# Shaping a minibinder against HypA

Target, the hydrogenase maturation factor HypA: MHEWSLAEAVIHAASKIVEREGLKEVREVVIRVGELQQIELEVLEFALTELKKGTRFEDAEFVLETMRAEFECRVCGHRWYFDAKELDERVQEDIHFVPEVVHAYVRCPRCGSPDFNVLKGRGVWIERIRGLR

Starting minibinder, 78 residues: GPNILVTLRFHPPGPYPAYKAAQSEENIRKVRRILERALEIAGDHPEIRRIREEFEAAVRAVREGRYELPPYEVEEEQ

Co-folded model of the target and the binder:
Amino acid sequence: MHEWSLAEAVIHAASKIVEREGLKEVREVVIRVGELQQIELEVLEFALTELKKGTRFEDAEFVLETMRAEFECRVCGHRWYFDAKELDERVQEDIHFVPEVVHAYVRCPRCGSPDFNVLKGRGVWIERIRGLR
Amino acid sequence: GPNILVTLRFHPPGPYPAYKAAQSEENIRKVRRILERALEIAGDHPEIRRIREEFEAAVRAVREGRYELPPYEVEEEQ
Repeated sequence: MHEWSLAEAVIHAASKIVEREGLKEVREVVIRVGELQQIELEVLEFALTELKKGTRFEDAEFVLETMRAEFECRVCGHRWYFDAKELDERVQEDIHFVPEVVHAYVRCPRCGSPDFNVLKGRGVWIERIRGLR
Repeated sequence: GPNILVTLRFHPPGPYPAYKAAQSEENIRKVRRILERALEIAGDHPEIRRIREEFEAAVRAVREGRYELPPYEVEEEQ
């Protein structure tokens, strides 16, 4: 369900941009998917394939590019990667819907601090659209 | 004019996914509950408070009909 709503939002946003820029043909839409979002990539891909039918994107290739989620402790400087397996299912679902709550459930594995930066791996966005103007 | 291949490049992250989620009252209530639970566990965590404020601003923007496209750059190819 969340992935379908996301696919609808992507196509809607892409359509507005394509109209604004006057693209006659869309060839490629690249979507970046941060690991922290915990998107089921196969579900998102299927939704995009179905939703593009009958639109100006019907012949466009949708490419999903993933990005590992990486943190940096503000106290000790340690860098580490998000590991969803260490979190219970309820927490994973909360992070899936609101990734920023990761700050409530994850601590630096080196020093225990809850004070860390998310360096990368947050968000889902259109990285680029390629087409003929 | 002639057909010109262009690439539109977008800079992450914008409010767009949160903006669409904010349009459903059910999703808005779910986001609020998730954020409140996180604050109960983490205490008054600055990053969680900031995101709650950003989410509420996005909800307000949608209800007031204010929406802006995320920033992007246009590159023309040969």

The binder's first strand pairs with HypA's last strand. Its first helix meets the target's N-terminal helix, while its other two helices cover the target's helical stretch from Arg90 to Tyr105. All structures and binding effects here are computed, not measured. Each round alters the working design, the best binder so far, and substitutions carry forward only where stated.

## Round 1: methionine in place of Lys20

Problem: Binder Lys20, in the first helix, rests against target Ala9. What does an uncharged chain do here?

Solution: Predicted binding is essentially unchanged. Methionine touches target Leu6 instead, apparently trading one nonpolar contact for another.

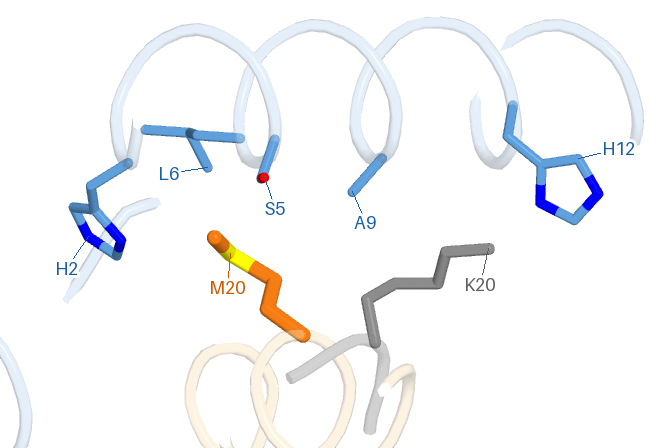
Methionine (orange) in place of Lys20 (gray), with target Leu6 and Ala9 (blue). The close-ups each come from a single predicted structure, whose polar contacts are dashed; a bond that most other predictions lack is treated as absent in the text.

## Round 2: lysine in place of Leu8

Problem: Binder Leu8, in the first strand, touches target Glu21 and pairs backbones with Ile129. How does lysine fare?

Solution: It is predicted to improve binding and is kept. The pose shifts: lysine only grazes target Trp125 and Ile126, some strand pairing disappears, and the binder's second strand gains contacts with target Arg20 and Glu21. The benefit may come from this rearrangement.

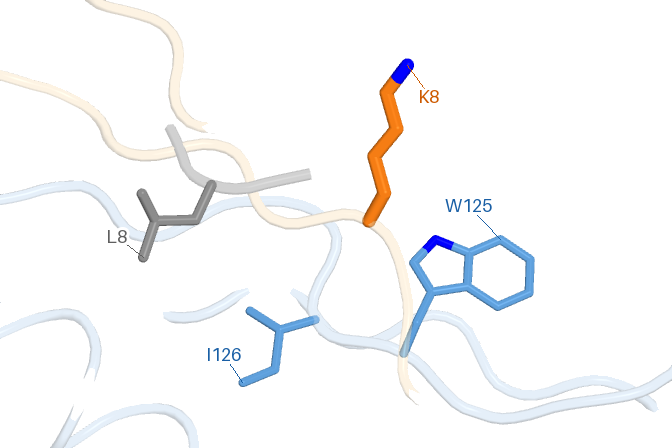
Lysine in place of Leu8, poses overlaid, with target Trp125 and Ile126.

## Round 3: glutamate in place of Ile4

Problem: On the same strand, binder Ile4 brushes target Ile129 and Arg130. Does a negative charge matter?

Solution: Modelled binding holds level. Glutamate contacts target Arg133 and pairs backbones with Gly131, perhaps offset by a lost salt bridge between binder Glu77 and target Arg130.

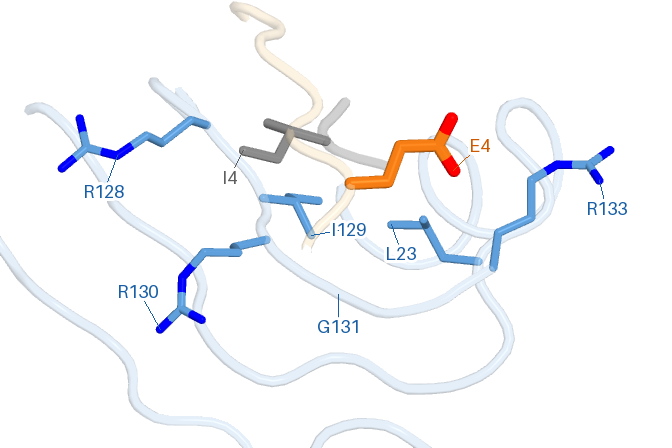
Glutamate in place of Ile4, with target Gly131 and Arg133.

## Round 4: serine, lysine, histidine and valine in place of Leu5, Ile48, Arg50 and Ile51

Problem: Binder Leu5 skims target Arg128 and Ile129. In the binder's third helix, Ile48, Arg50 and Ile51 neighbor target Ala104, Arg122 and Glu100, respectively. What if all four change?

Solution: The set is predicted to impair binding severely. Serine still skims the strand and lysine meets target His103, but positions 50 and 51 lose steady contact. Weaker helix packing is plausible, though no single substitution can be blamed.

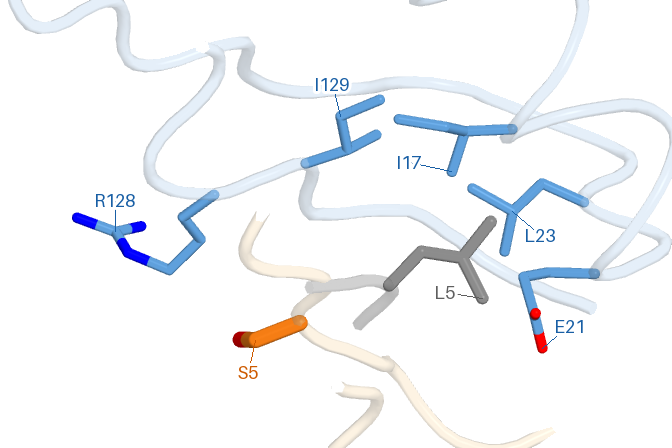
Serine in place of Leu5, with target Arg128 and Ile129.

## Round 5: phenylalanine in place of Leu69

Problem: Leu69, in a binder loop, leans on target Lys16. What does an aromatic ring change?

Solution: Little, in predicted binding. The ring finds no lasting partner, suggesting the old contact contributes little.

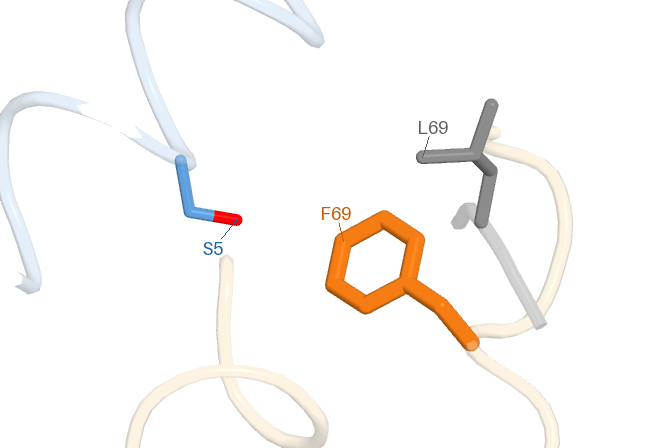
Phenylalanine in place of Leu69, poses overlaid, with target Ser5.

## Round 6: serine in place of Pro13

Problem: Binder Pro13 lightly touches target Glu100. How does its loop respond to a more flexible residue?

Solution: Binding is predicted to stay similar. Serine meets target Pro99, and binder Lys20 forms a salt bridge with target Glu8, without evident benefit.

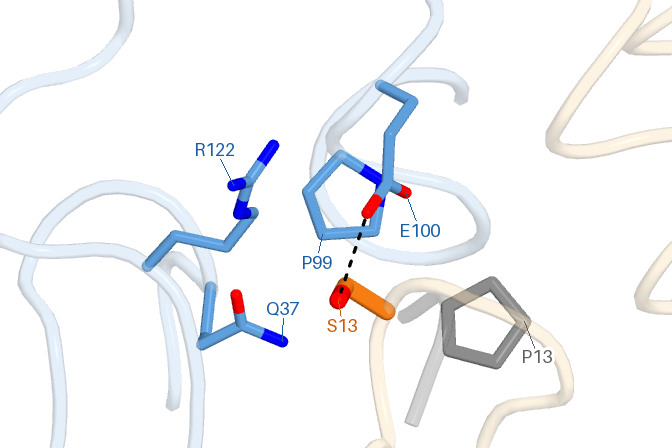
Serine in place of Pro13, with target Pro99 and Glu100.

## Round 7: arginine in place of Ile4

Problem: Binder Ile4 still grazes target Ile129 and Arg130. What about a positive charge?

Solution: No real change in binding is predicted. Arginine pairs backbones with target Gly131 and lies against the like-charged Arg133. Since both charges are tolerated, side-chain identity seems secondary here.

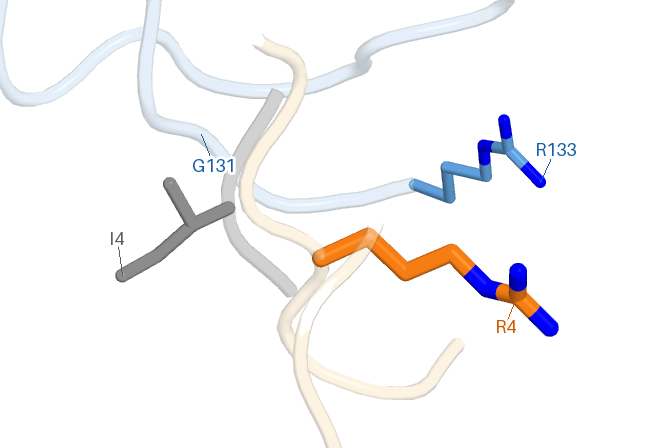
Arginine in place of Ile4, poses overlaid, with target Gly131 and Arg133.

## Round 8: tyrosine in place of Thr7

Problem: Binder Thr7 skims the target strand from Ile126 to Arg128. Does size matter?

Solution: Computed binding stays comparable. Tyrosine reaches target Ile17 and Ile126 and pairs backbones with Arg128, so the contacts leave this outcome unexplained.

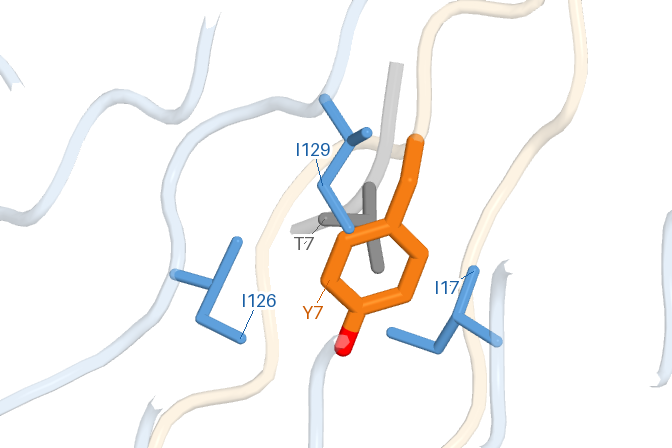
Tyrosine in place of Thr7, poses overlaid, with target Ile17 and Ile126.

## Round 9: tyrosine in place of His45

Problem: His45, in a binder loop, touches target His103 and hydrogen-bonds to the Pro114 backbone. How does a larger ring compare?

Solution: The predicted effect is neutral. Tyrosine retains target His103 and bonds to Asp115 instead, probably an even exchange.

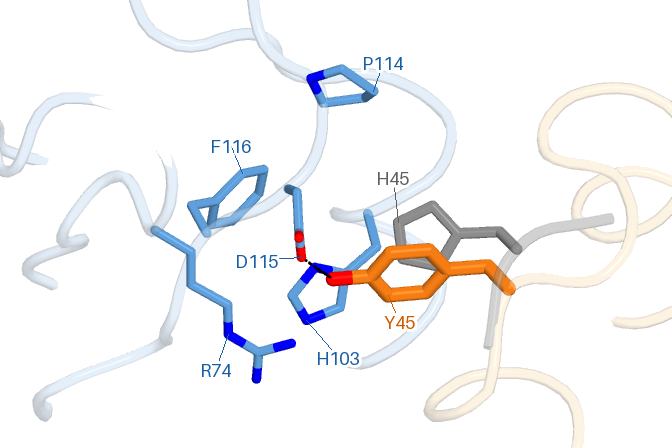
Tyrosine in place of His45, with target His103, Pro114 and Asp115.

## Round 10: phenylalanine, leucine, histidine and leucine in place of Tyr16, Pro17, Lys20 and Ala21

Problem: Of these residues in the binder's first helix, only Tyr16 now steadily touches the target, at Leu6. What follows from replacing all four?

Solution: Together they are predicted to improve binding, and all are kept. Phe16 covers target Leu6, Ala9, Val10 and Ala13, and Leu17 brushes target Leu6 and Gln37. His20 hydrogen-bonds to target Ser5 and touches Ala9, while Leu21 meets target Phe97. Broader nonpolar packing likely helps, though this round credits only the group.

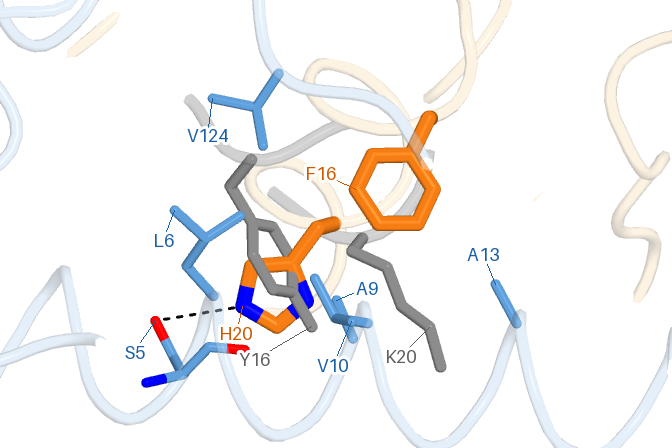
Phenylalanine and histidine in place of Tyr16 and Lys20, poses overlaid, with target Ser5, Leu6 and Ala9.

## Round 11: leucine in place of Lys8

Problem: Binder Lys8 currently has no stable target partner. What happens when leucine returns?

Solution: Predicted binding improves, and leucine joins the working design. It touches target Glu21 and Ile129, and backbone pairing with Ile129 and Arg133 returns. Given round 2, the preference here seems to depend on context, with the remodelled helix perhaps favoring the original strand pairing.

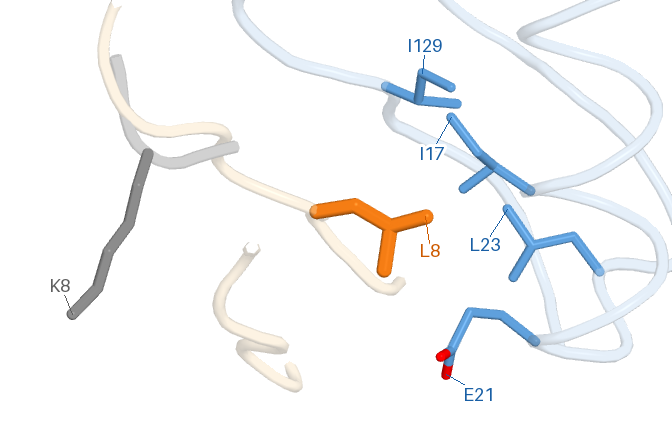
Leucine in place of Lys8, poses overlaid, with target Glu21 and Ile129.

## Round 12: leucine in place of Pro12

Problem: Binder Pro12, just beyond the first strand, grazes target Trp125. How does leucine do?

Solution: It is predicted to impair binding. Leucine reaches target Val124, but binder Phe10 loses its backbone bond to target Glu127. Proline's rigidity may steady the strand's end.

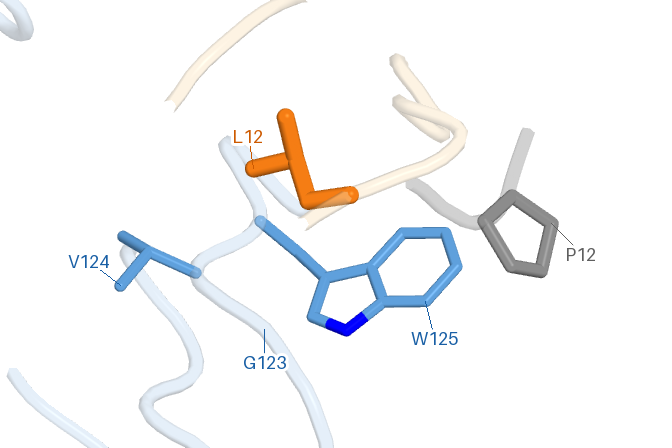
Leucine in place of Pro12, poses overlaid, with target Val124 and Trp125.

## Round 13: alanine in place of Leu69

Problem: Binder Leu69 now lies against target Ile17 and Arg20. What does trimming it do?

Solution: Expected binding hardly moves. Alanine retains target Ile17, so the contact with Arg20 appears dispensable.

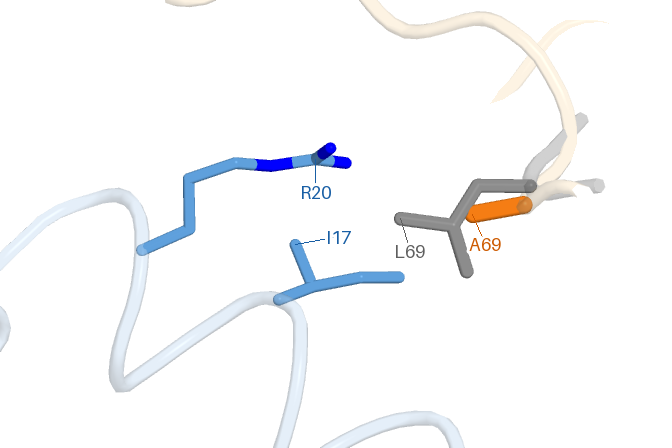
Alanine in place of Leu69, with target Ile17 and Arg20.

## Round 14: methionine, phenylalanine, lysine and glutamate in place of Ile4, Leu17, Ile51 and Leu69

Problem: Binder Ile4 pairs backbones with target Arg133. Leu17 touches target Gln37, Gly123 and Val124; Ile51, target Val98 and Glu100; and Leu69, target Ile17 and Arg20. What is the combined effect?

Solution: Binding is predicted to remain about equal. Positions 4 and 51 keep their partners, phenylalanine switches to target Leu6, and glutamate forms a salt bridge with target Arg20. Gains and losses could be cancelling.

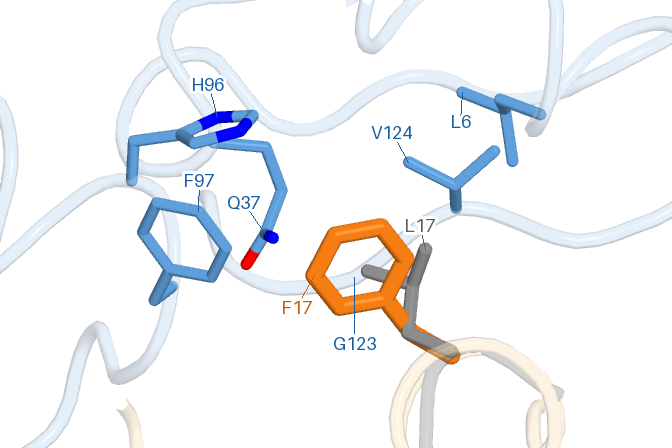
Phenylalanine in place of Leu17, with target Leu6, Gln37 and Val124.

## Round 15: lysine in place of Leu17

Problem: Binder Leu17 sits against target Gln37, Gly123 and Val124. How does a charge fare there?

Solution: Impaired binding is predicted. Lysine trades that packing for a hydrogen bond to the target's His96 backbone, and binder Arg50 loses its salt bridge to target Glu100. The position probably prefers a nonpolar side chain.

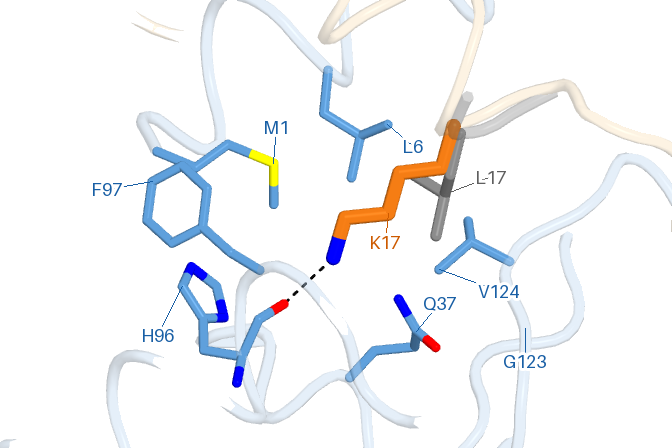
Lysine in place of Leu17, with target Gln37, His96 and Val124.

## Round 16: tyrosine in place of Phe16

Problem: Binder Phe16 covers target Leu6, Ala9, Val10 and Ala13. What difference does a hydroxyl make?

Solution: The substitution is predicted to impair binding. Tyrosine hydrogen-bonds to the backbone of target Ala9 and Val10 but packs only against Ala13, and binder Leu17 loses its packing too. The polar tip seems to unseat the ring.

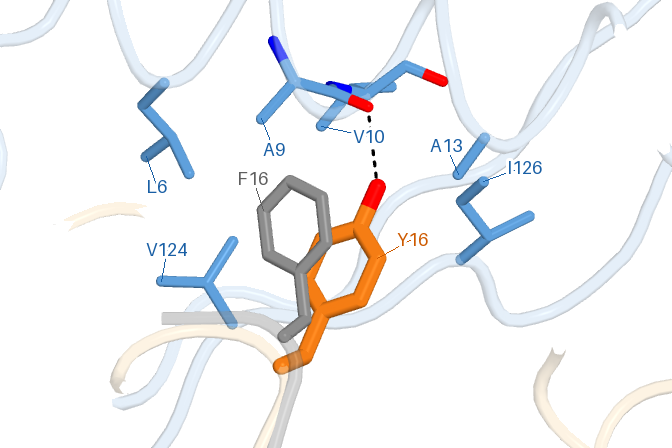
Tyrosine in place of Phe16, with target Ala9, Val10 and Ala13.

## Round 17: lysine in place of His20

Problem: Binder His20 hydrogen-bonds to target Ser5 and touches Leu6 and Ala9. How does the original lysine compare?

Solution: Restoring it is predicted to impair binding. Lysine still touches target Ser5 and Ala9 but loses the hydrogen bond and Leu6, suggesting that a compact polar ring fits better.

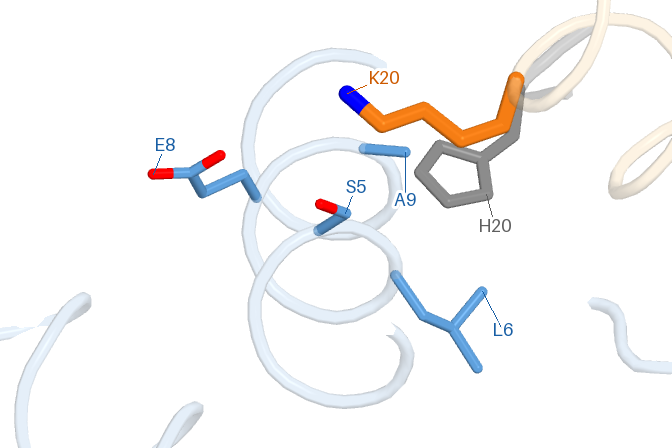
Lysine in place of His20, with target Ser5, Leu6 and Ala9.

## Round 18: serine in place of Asn27

Problem: Binder Asn27, in the second helix, just reaches target Phe97. Does shortening it matter?

Solution: Predicted binding is much the same. Serine makes no steady contact, consistent with a peripheral position.

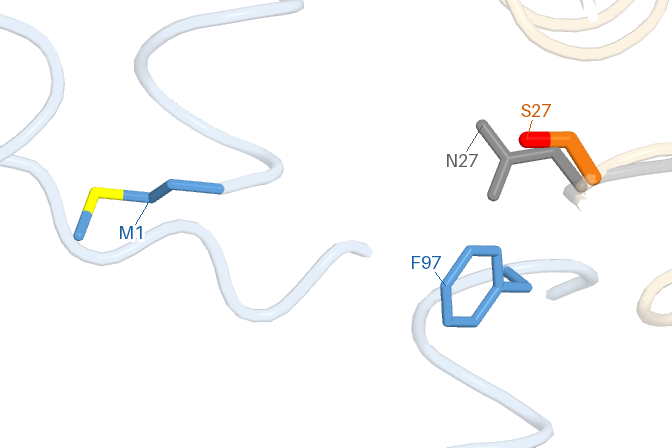
Serine in place of Asn27, with target Met1 and Phe97.

## What HypA wants from a binder

The best design comes from round 11 and is predicted to bind far better than the start: GPNILVTLRFHPPGPFLAYHLAQSEENIRKVRRILERALEIAGDHPEIRRIREEFEAAVRAVREGRYELPPYEVEEEQ

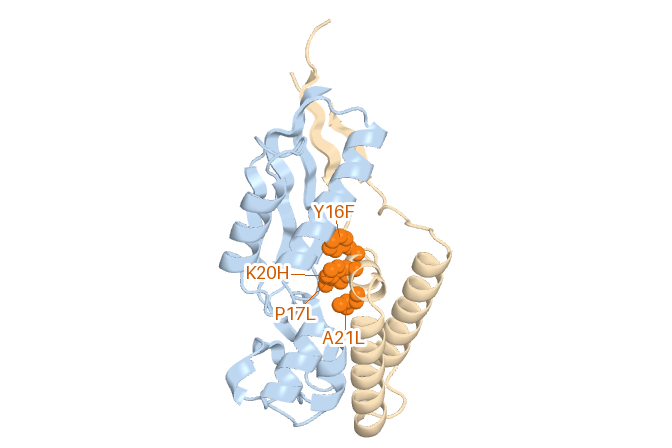
The final complex, with HypA pale blue, the binder pale orange and side chains that differ from the start as orange spheres.

The predictions favor a closely packed first helix, where all four net changes lie: phenylalanine at 16, a nonpolar residue at 17 and a hydrogen-bonding histidine at 20. Leucine at 21 accompanies them but is never tested alone.

With that helix, they favor a paired first strand, with binder Leu8 and Phe10 against target Ile129 and Pro12 just beyond. Binder Val31, Ile34, Leu35 and Ala38 cover the target's nonpolar patch at Phe97, Val98 and Val101, though no round varies them. Binder positions 4, 27 and 69 appear tolerant.

The predictions argue against tyrosine at 16, lysine at 17 or 20, leucine at 12, and the combined substitutions of round 4. A new hydrogen bond seems a poor trade when it costs established packing.